# Side-chain swaps in a nanobody against a Lactobacillus DUF4054 domain-containing protein

The target, a DUF4054 domain-containing protein from Lactobacillus: MDDLQDMLNAVKQLSPDLTSKLSDDALNGLLTNAYQIAMADGFPKLAKNNDGETIKARDMATQYLALHLITINKAMGDGGANVTSEQVSVLKRTYADVSKLNLFQRSPWGQLYLWLYNLYGNGSITRYGLVQH

The starting nanobody, numbered sequentially like the target: EVQLVESGGGLVQAGGSLGLSCSASGLSVSNTANGWYRQAPGKQREFVARIFLIGTTNYADTVKGRFTISRDNAKNTVYLQMNSLKPEDTAVYYCSSLDFNGDDYWGQGTLVTVSS

Here is the predicted structure of the unmutated complex.
């Protein structure tokens, strides 16, 4: 949460085309909700990658999920503009129901979120537990 | 202009095999979410197979173990190998690509007919 302005700047830089039609208020609402979803999916604030470097895993997951939500709304004919707090609440409820793989697999941003989920989120706990000594 | 062109469809006997290709131009298949869908007469379009950016795959339950999706980035082409074909696999098969800007591209489809 204390990185919300940094996350706003990051998603605008990652995909100017997707984010250019949304207000900062709409983007902030989307990022706030995506952050809560990433927490519920078990993303820690900080994690170690394979090189031992510390990364902001929850922030990365939040950015990918926010961009996924904009991408899917655009692909479904919404155009990605004018994402309201009601639309964000519907998307949050939808992803709580369909934390199943199919919806996240539809977009390239969703695929990156799932990849991080399996590395650093609750998906990693299942695989990591199988290898414990 | 982005174009996806499917090929390889045709008539095949039940139990046979068929390989589909989806050639892309105007986009890079290495940088999109790529998949295969099918639509039988009078039915809704359904998901068949997907290949992820990182190379992992996912399949509809009805085709698992029989169909294999793959990608050749150098040829900018996505493939669907279909083995042990059944009459219920008869459909028009479409490839699709969704890019990072949210643009959703579809081919015109290729017909696969499986006779008993």
């Amino acid at each position: 949460m204390d990185d919300l302005q940094d996350m706003l700047n990051a998603v605008k830089q990652l995909s100017p085309d997707l984010t250019s039609k949304l207000s900062d208020d709409a983007l902030n609402g989307l990022l706030t909700n995506a952050y809560q979803i990433a927490m519920a999916d078990g993303f820690p604030k900080l994690a170690k990658n394979n090189d031992g470097e510390t990364i902001k895993a929850r922030d990365m997951a939040t950015q990918y999920l926010a961009l996924h939500l904009i991408t899917i709304n655009k692909a479904m004919g919404d155009g990605g503009a004018n994402v309201t707090s009601e639309q964000v609440s519907v998307l949050k409820r939808t992803y709580a129901d369909v934390s199943k793989l199919n919806l996240f697999q539809r977009s390239p941003w969703g695929q990156l979120y799932l990849w991080l989920y399996n590395l650093y989120g609750n998906g990693s706990i299942t695989r990591y537990g199988l290898v414990q000594h | 202009e982005v174009q996806l062109v499917e090929s390889g469809g045709g008539l095949v006997q039940a139990g046979g095999s068929l390989g589909l290709s989806c050639s892309a131009s105007g986009l890079s298949v290495s940088n999109t979410a790529n998949g295969w869908y099918r639509q039988a007469p009078g039915k809704q379009r359904e998901f068949v197979a997907r290949i992820f950016l990182i190379g992992t795959t996912n399949y509809a339950d009805t085709v698992k173990g029989r169909f294999t999706i793959s990608r050749d980035n150098a040829k900018n082409t996505v493939y669907l190998q279909m083995n042990s074909l059944k009459p219920e696999d008869t459909a028009v098969y479409y490839c699709s690509s969704l890019d990072f800007n949210g643009d959703d591209y579809w081919g015109q489809g290729t017909l696969v007919t499986v006779s008993s």

All structures and outcomes were computed rather than measured, with each effect drawn from a comparison of predicted interfaces.

## F100Y

The F100Y mutant underperformed the starting design by a wide margin in silico. In the binder's CDR3, F100 had rested against target P108, W109 and L112, with a backbone hydrogen bond to W109. Tyrosine kept all of this except the contact with L112, which binder L53 also lost. Its added hydroxyl probably suited this nonpolar helical patch poorly, since burying a polar group without a partner is costly.

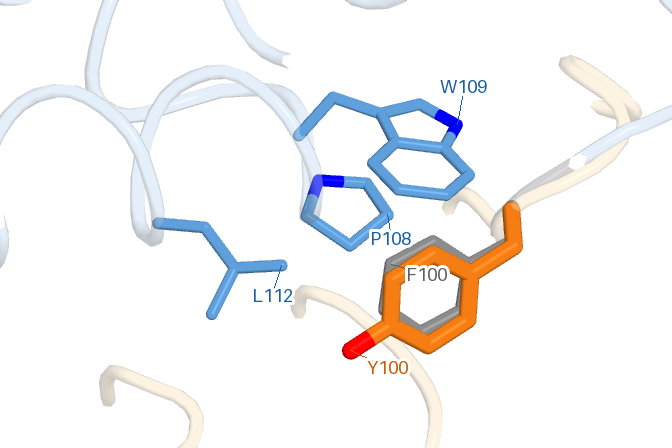
F100Y beside target P108, W109 and L112, with the old side chain in gray, the new one in orange and target residues in blue. In every panel, a dashed line is a polar contact in that particular model; the description keeps to bonds found in a majority of the models.

## N58Q

Swapping N58 for glutamine in CDR2 gave a mutant that fell far short of the starting design in silico. N58 had formed a hydrogen bond with target Q105, whereas the mutant could not be placed reliably on the target. Glutamine offers the same amide one carbon farther out, so the extra reach may have spoiled the fit.

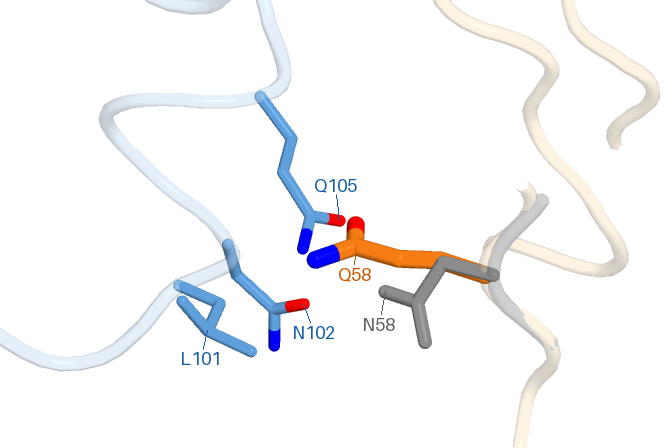
N58Q laid onto the earlier design's pose, near target L101, N102 and Q105.

## R50K and F52Y

Together, R50K and F52Y underperformed heavily in silico. Both positions lie in CDR2, where R50 had touched and hydrogen-bonded to target Q105, and F52 had lain against target Q105 and Q111. The mutant's predicted placement was too uncertain to give new contacts. Lysine has fewer hydrogen-bonding options than arginine, and tyrosine needs room for its hydroxyl, but the loss could not be assigned to either swap.

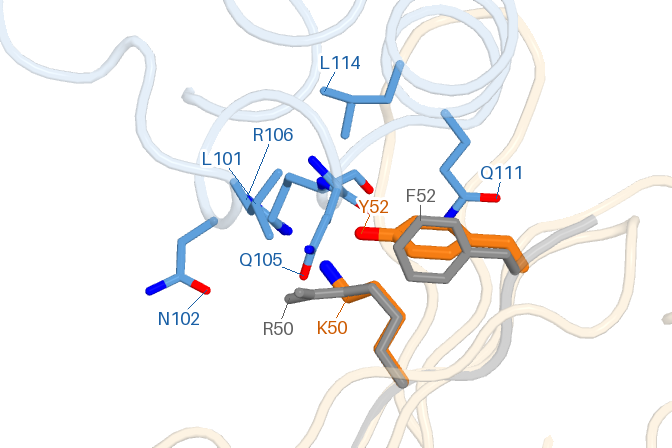
R50K and F52Y laid onto the earlier design's pose, near target L101, N102, Q105, R106, Q111 and L114.

## L53I and N101D

The mutant carrying L53I and N101D outperformed the starting design in silico and became the running best, so both swaps were carried forward. In CDR2, I53 retained leucine's contact with target P108 and its backbone hydrogen bond to target Q111, but no longer reached target L112. In CDR3, D101 kept asparagine's contact with target D17 and its backbone hydrogen bond to target K74, and added a hydrogen bond to target S15.

A carboxylate is a good acceptor, and the new bond may have helped. There were apparent costs too: D101 sat near the like charge of target D17, and binder N58 lost its bond to target Q105. Because the swaps arrived together, neither could take the credit alone.

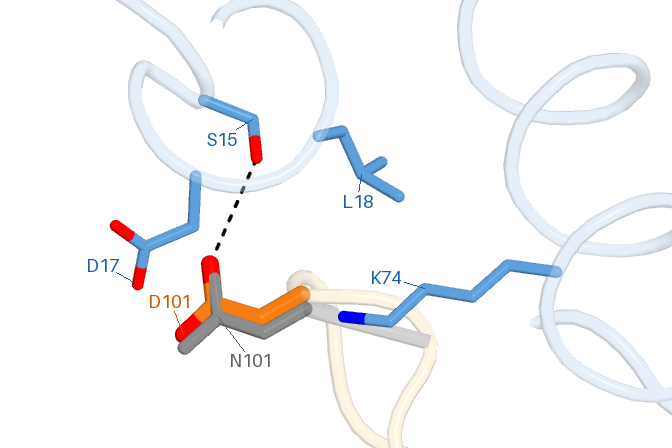
N101D with target S15, D17, L18 and K74.

## I51H and G102S

Combining I51H in CDR2 with G102S in CDR3 led to severe underperformance in silico against the running best. I51 had only grazed target Q111, and G102 had lightly brushed target L18, T71, K74 and A75. No dependable bound arrangement emerged for the mutant, and such faint contacts explained little. Histidine might have disturbed the nanobody's own packing, or serine might have crowded a tight space.

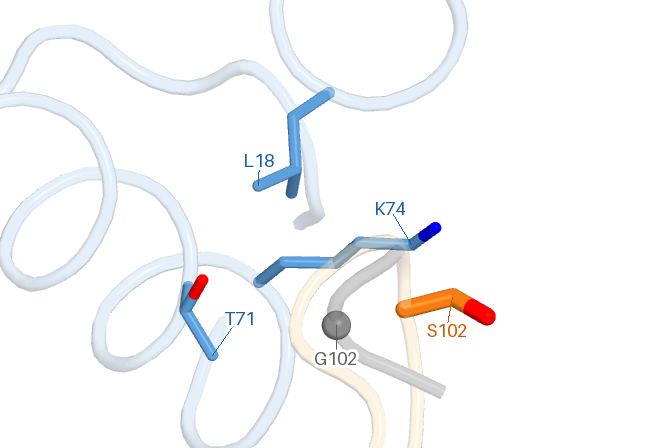
G102S laid onto the earlier design's pose, near target L18, T71 and K74.

## D103E and D104E

With D103E and D104E, the mutant greatly underperformed the running best in silico. These CDR3 aspartates had formed salt bridges, D103 with target K74 and D104 with target R106. Glutamate preserved the charges, yet the model found no trustworthy complex. Charge alone therefore seemed insufficient, with side-chain length probably mattering at one or both positions.

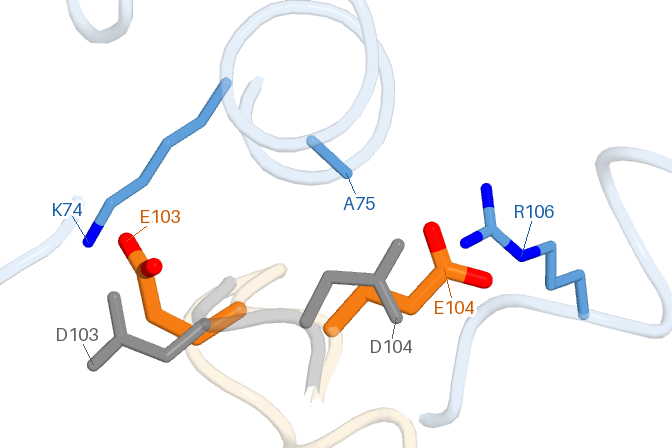
D103E and D104E laid onto the earlier design's pose, near target K74, A75 and R106.

## F100L

In silico, F100L trailed far behind the running best. Binder F100 had covered target P108, W109 and L112, and with leucine there the docking became uncertain. Leucine is nonpolar but lacks the broad, flat face that fits well against proline and tryptophan. Taken with F100Y, this suggested that the patch favored an aromatic ring without a polar tip.

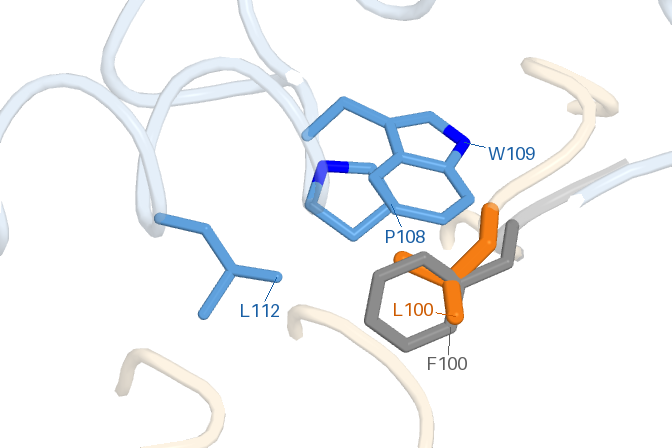
F100L laid onto the earlier design's pose, near target P108, W109 and L112.

## L98K

The L98K swap underperformed sharply in silico. From CDR3, L98 had nestled among target T71, A75, R106, S107 and P108, spanning two separate stretches of the target chain. The lysine mutant had no reliable predicted placement. Putting a positive charge into this enclosed spot, close to target R106, was probably unfavorable.

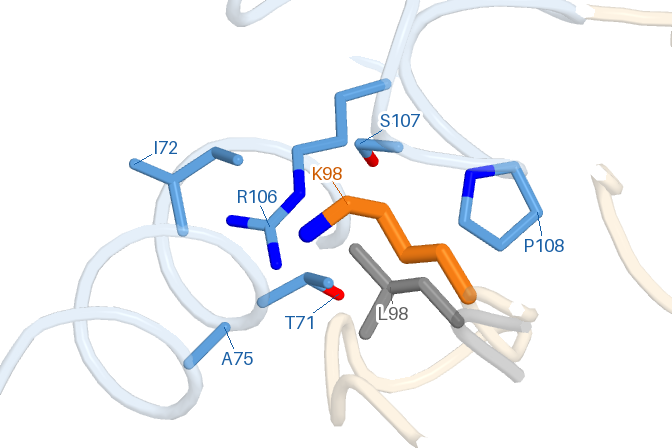
L98K laid onto the earlier design's pose, near target T71, I72, A75, R106, S107 and P108.

## F52L

F52L underperformed the running best in silico, though less drastically than F100L had. Leucine still touched target Q105 and Q111, as the CDR2 phenylalanine had, and the differences appeared elsewhere. Binder R50 gained a contact with target R106 but lost its hydrogen bond to Q105. Binder A33, in CDR1, lost contact with target P108, and binder L98 with R106. The larger ring may thus have helped seat the surrounding interface.

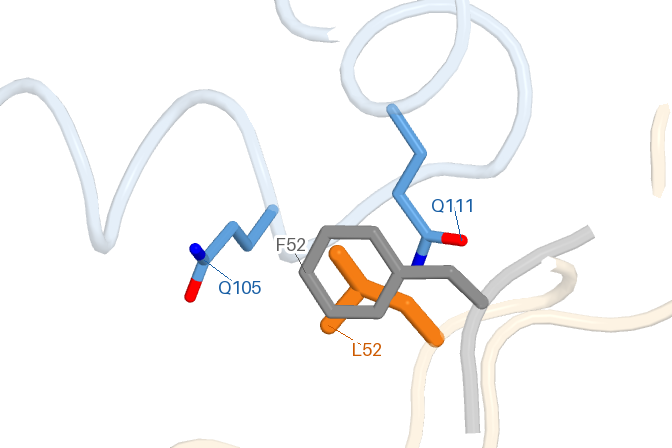
F52L with target Q105 and Q111.

## L98F and D99Y

The paired CDR3 swaps L98F and D99Y produced marked underperformance in silico, far below the running best. L98 had filled the space between target T71, A75 and the R106 to P108 stretch, while D99 had only skimmed target P108. The mutant's position on the target was left unresolved. Adjacent aromatic rings may have been too bulky, although either swap could have been responsible.

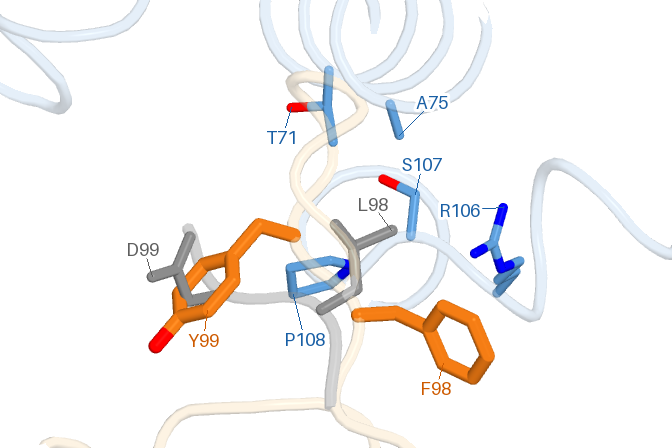
L98F and D99Y laid onto the earlier design's pose, near target T71, A75, R106, S107 and P108.

## D101Q

Replacing binder D101 with glutamine left the mutant well below the running best, a large drop in silico. Q101 retained the contact with target D17 and the backbone hydrogen bond to target K74. It removed the like-charge pairing with D17, but also lost the hydrogen bond to target S15. This suggested that a short side chain able to bond with S15 mattered more than relief from the nearby charge.

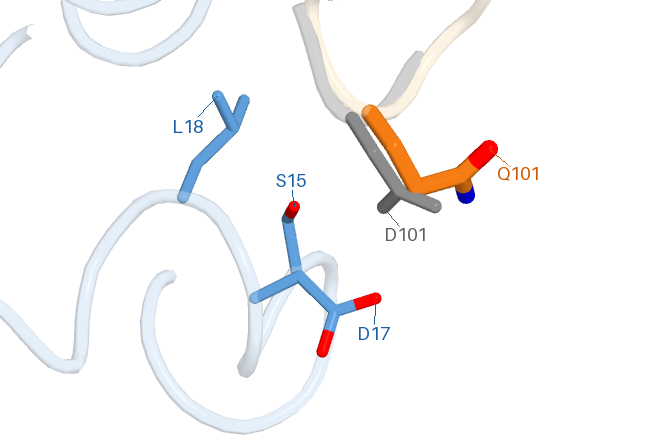
D101Q with target S15, D17 and L18.

## R50T

R50T outperformed the running best in silico and took its place, joining L53I and N101D. Threonine still touched target Q105 but gave up arginine's hydrogen bond to it. Meanwhile, binder N58 recovered its own bond to Q105, framework residue F47 came into contact with Q105, and binder F52 reached target L114.

A compact side chain at this CDR2 position plausibly let its neighbors settle closer to the target helix. Lysine, tried earlier alongside F52Y, would have remained long and charged. The lesson was to judge a lost hydrogen bond together with whatever formed around it.

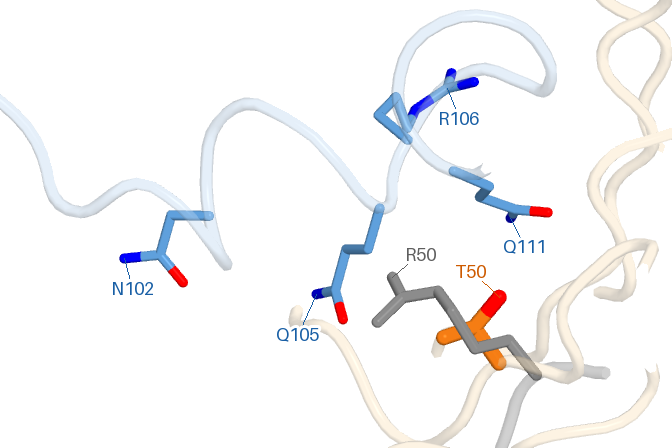
R50T with target N102, Q105, R106 and Q111.

## D99Q

The D99Q mutant underperformed the new running best by a long way in silico. Binder D99 had made only glancing contact with target T71 and P108, yet with glutamine the model could not settle on a credible complex. The contacts did not explain this. Aspartate may have supported the shape of CDR3 itself.

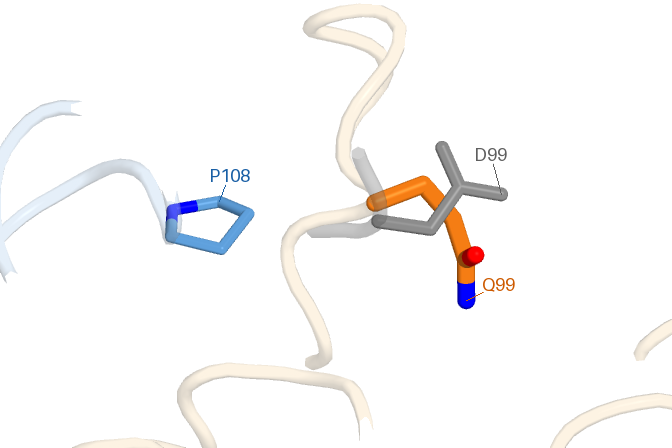
D99Q laid onto the earlier design's pose, near target P108.

## I53L and D99I

Making I53L and D99I together yielded a mutant that strongly underperformed in silico. Binder I53 had touched target P108 and formed a backbone hydrogen bond to target Q111, while D99 had sat at the margin of target T71 and P108. The new contacts could not be determined with confidence. Leucine at 53 had been compatible with the starting interface, and D99Q alone had fared badly, so D99I was the likelier cause, though it was not isolated.

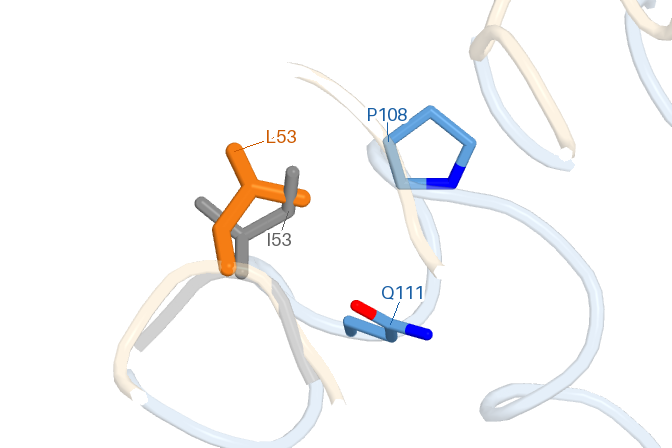
I53L laid onto the earlier design's pose, near target P108 and Q111.

## G102I

G102I also fell far below the running best in silico. Binder G102 had lain just within reach of target L18, T71, K74 and A75, and the isoleucine mutant lacked a convincing docked arrangement. A branched side chain may not have fitted there, or the loop may have needed glycine's backbone freedom. Either reading was consistent with the earlier mutant containing G102S.

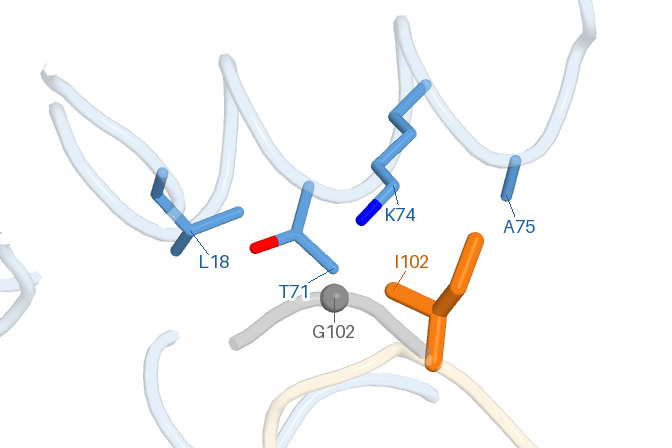
G102I laid onto the earlier design's pose, near target L18, T71, K74 and A75.

## The resulting design

The best design overall carried R50T, L53I and N101D. It far outperformed the starting nanobody in silico, and its interface was predicted with confidence.

Its sequence: EVQLVESGGGLVQAGGSLGLSCSASGLSVSNTANGWYRQAPGKQREFVATIFIIGTTNYADTVKGRFTISRDNAKNTVYLQMNSLKPEDTAVYYCSSLDFDGDDYWGQGTLVTVSS

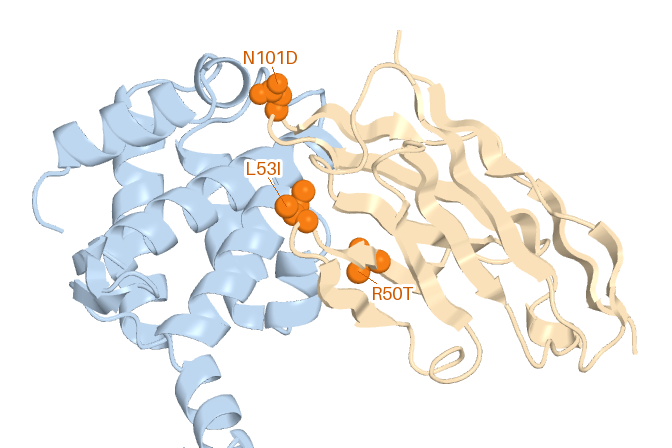
The whole final complex, with the target in pale blue, the binder in pale orange and side chains that differ from the start as orange spheres.

## What the target wanted from a binder

The predictions favored close nonpolar packing around target P108. Binder F100 supplied a plain aromatic ring against target P108, W109 and L112, while L98 supplied a medium-sized aliphatic chain between target T71, A75 and R106 to P108. Binder A33 and I53 also touched P108 and I54 met target W115, although A33 and I54 were never varied.

Around target Q105, the favored arrangement was a small T50, a short amide at N58 and aromatic rings at F47 and F52, the latter extending to target Q111 and L114. Short acidic side chains suited the polar contacts, with binder D101 bonding to target S15, D103 pairing with target K74 and D104 with target R106.

The predictions argued against lengthening binder 58, 101 or the 103 and 104 pair, adding a hydroxyl at 100, removing the ring at 52 or 100, and placing a positive charge at 98. They also favored leaving binder D99 and G102 alone, even though both made only faint contact with the target.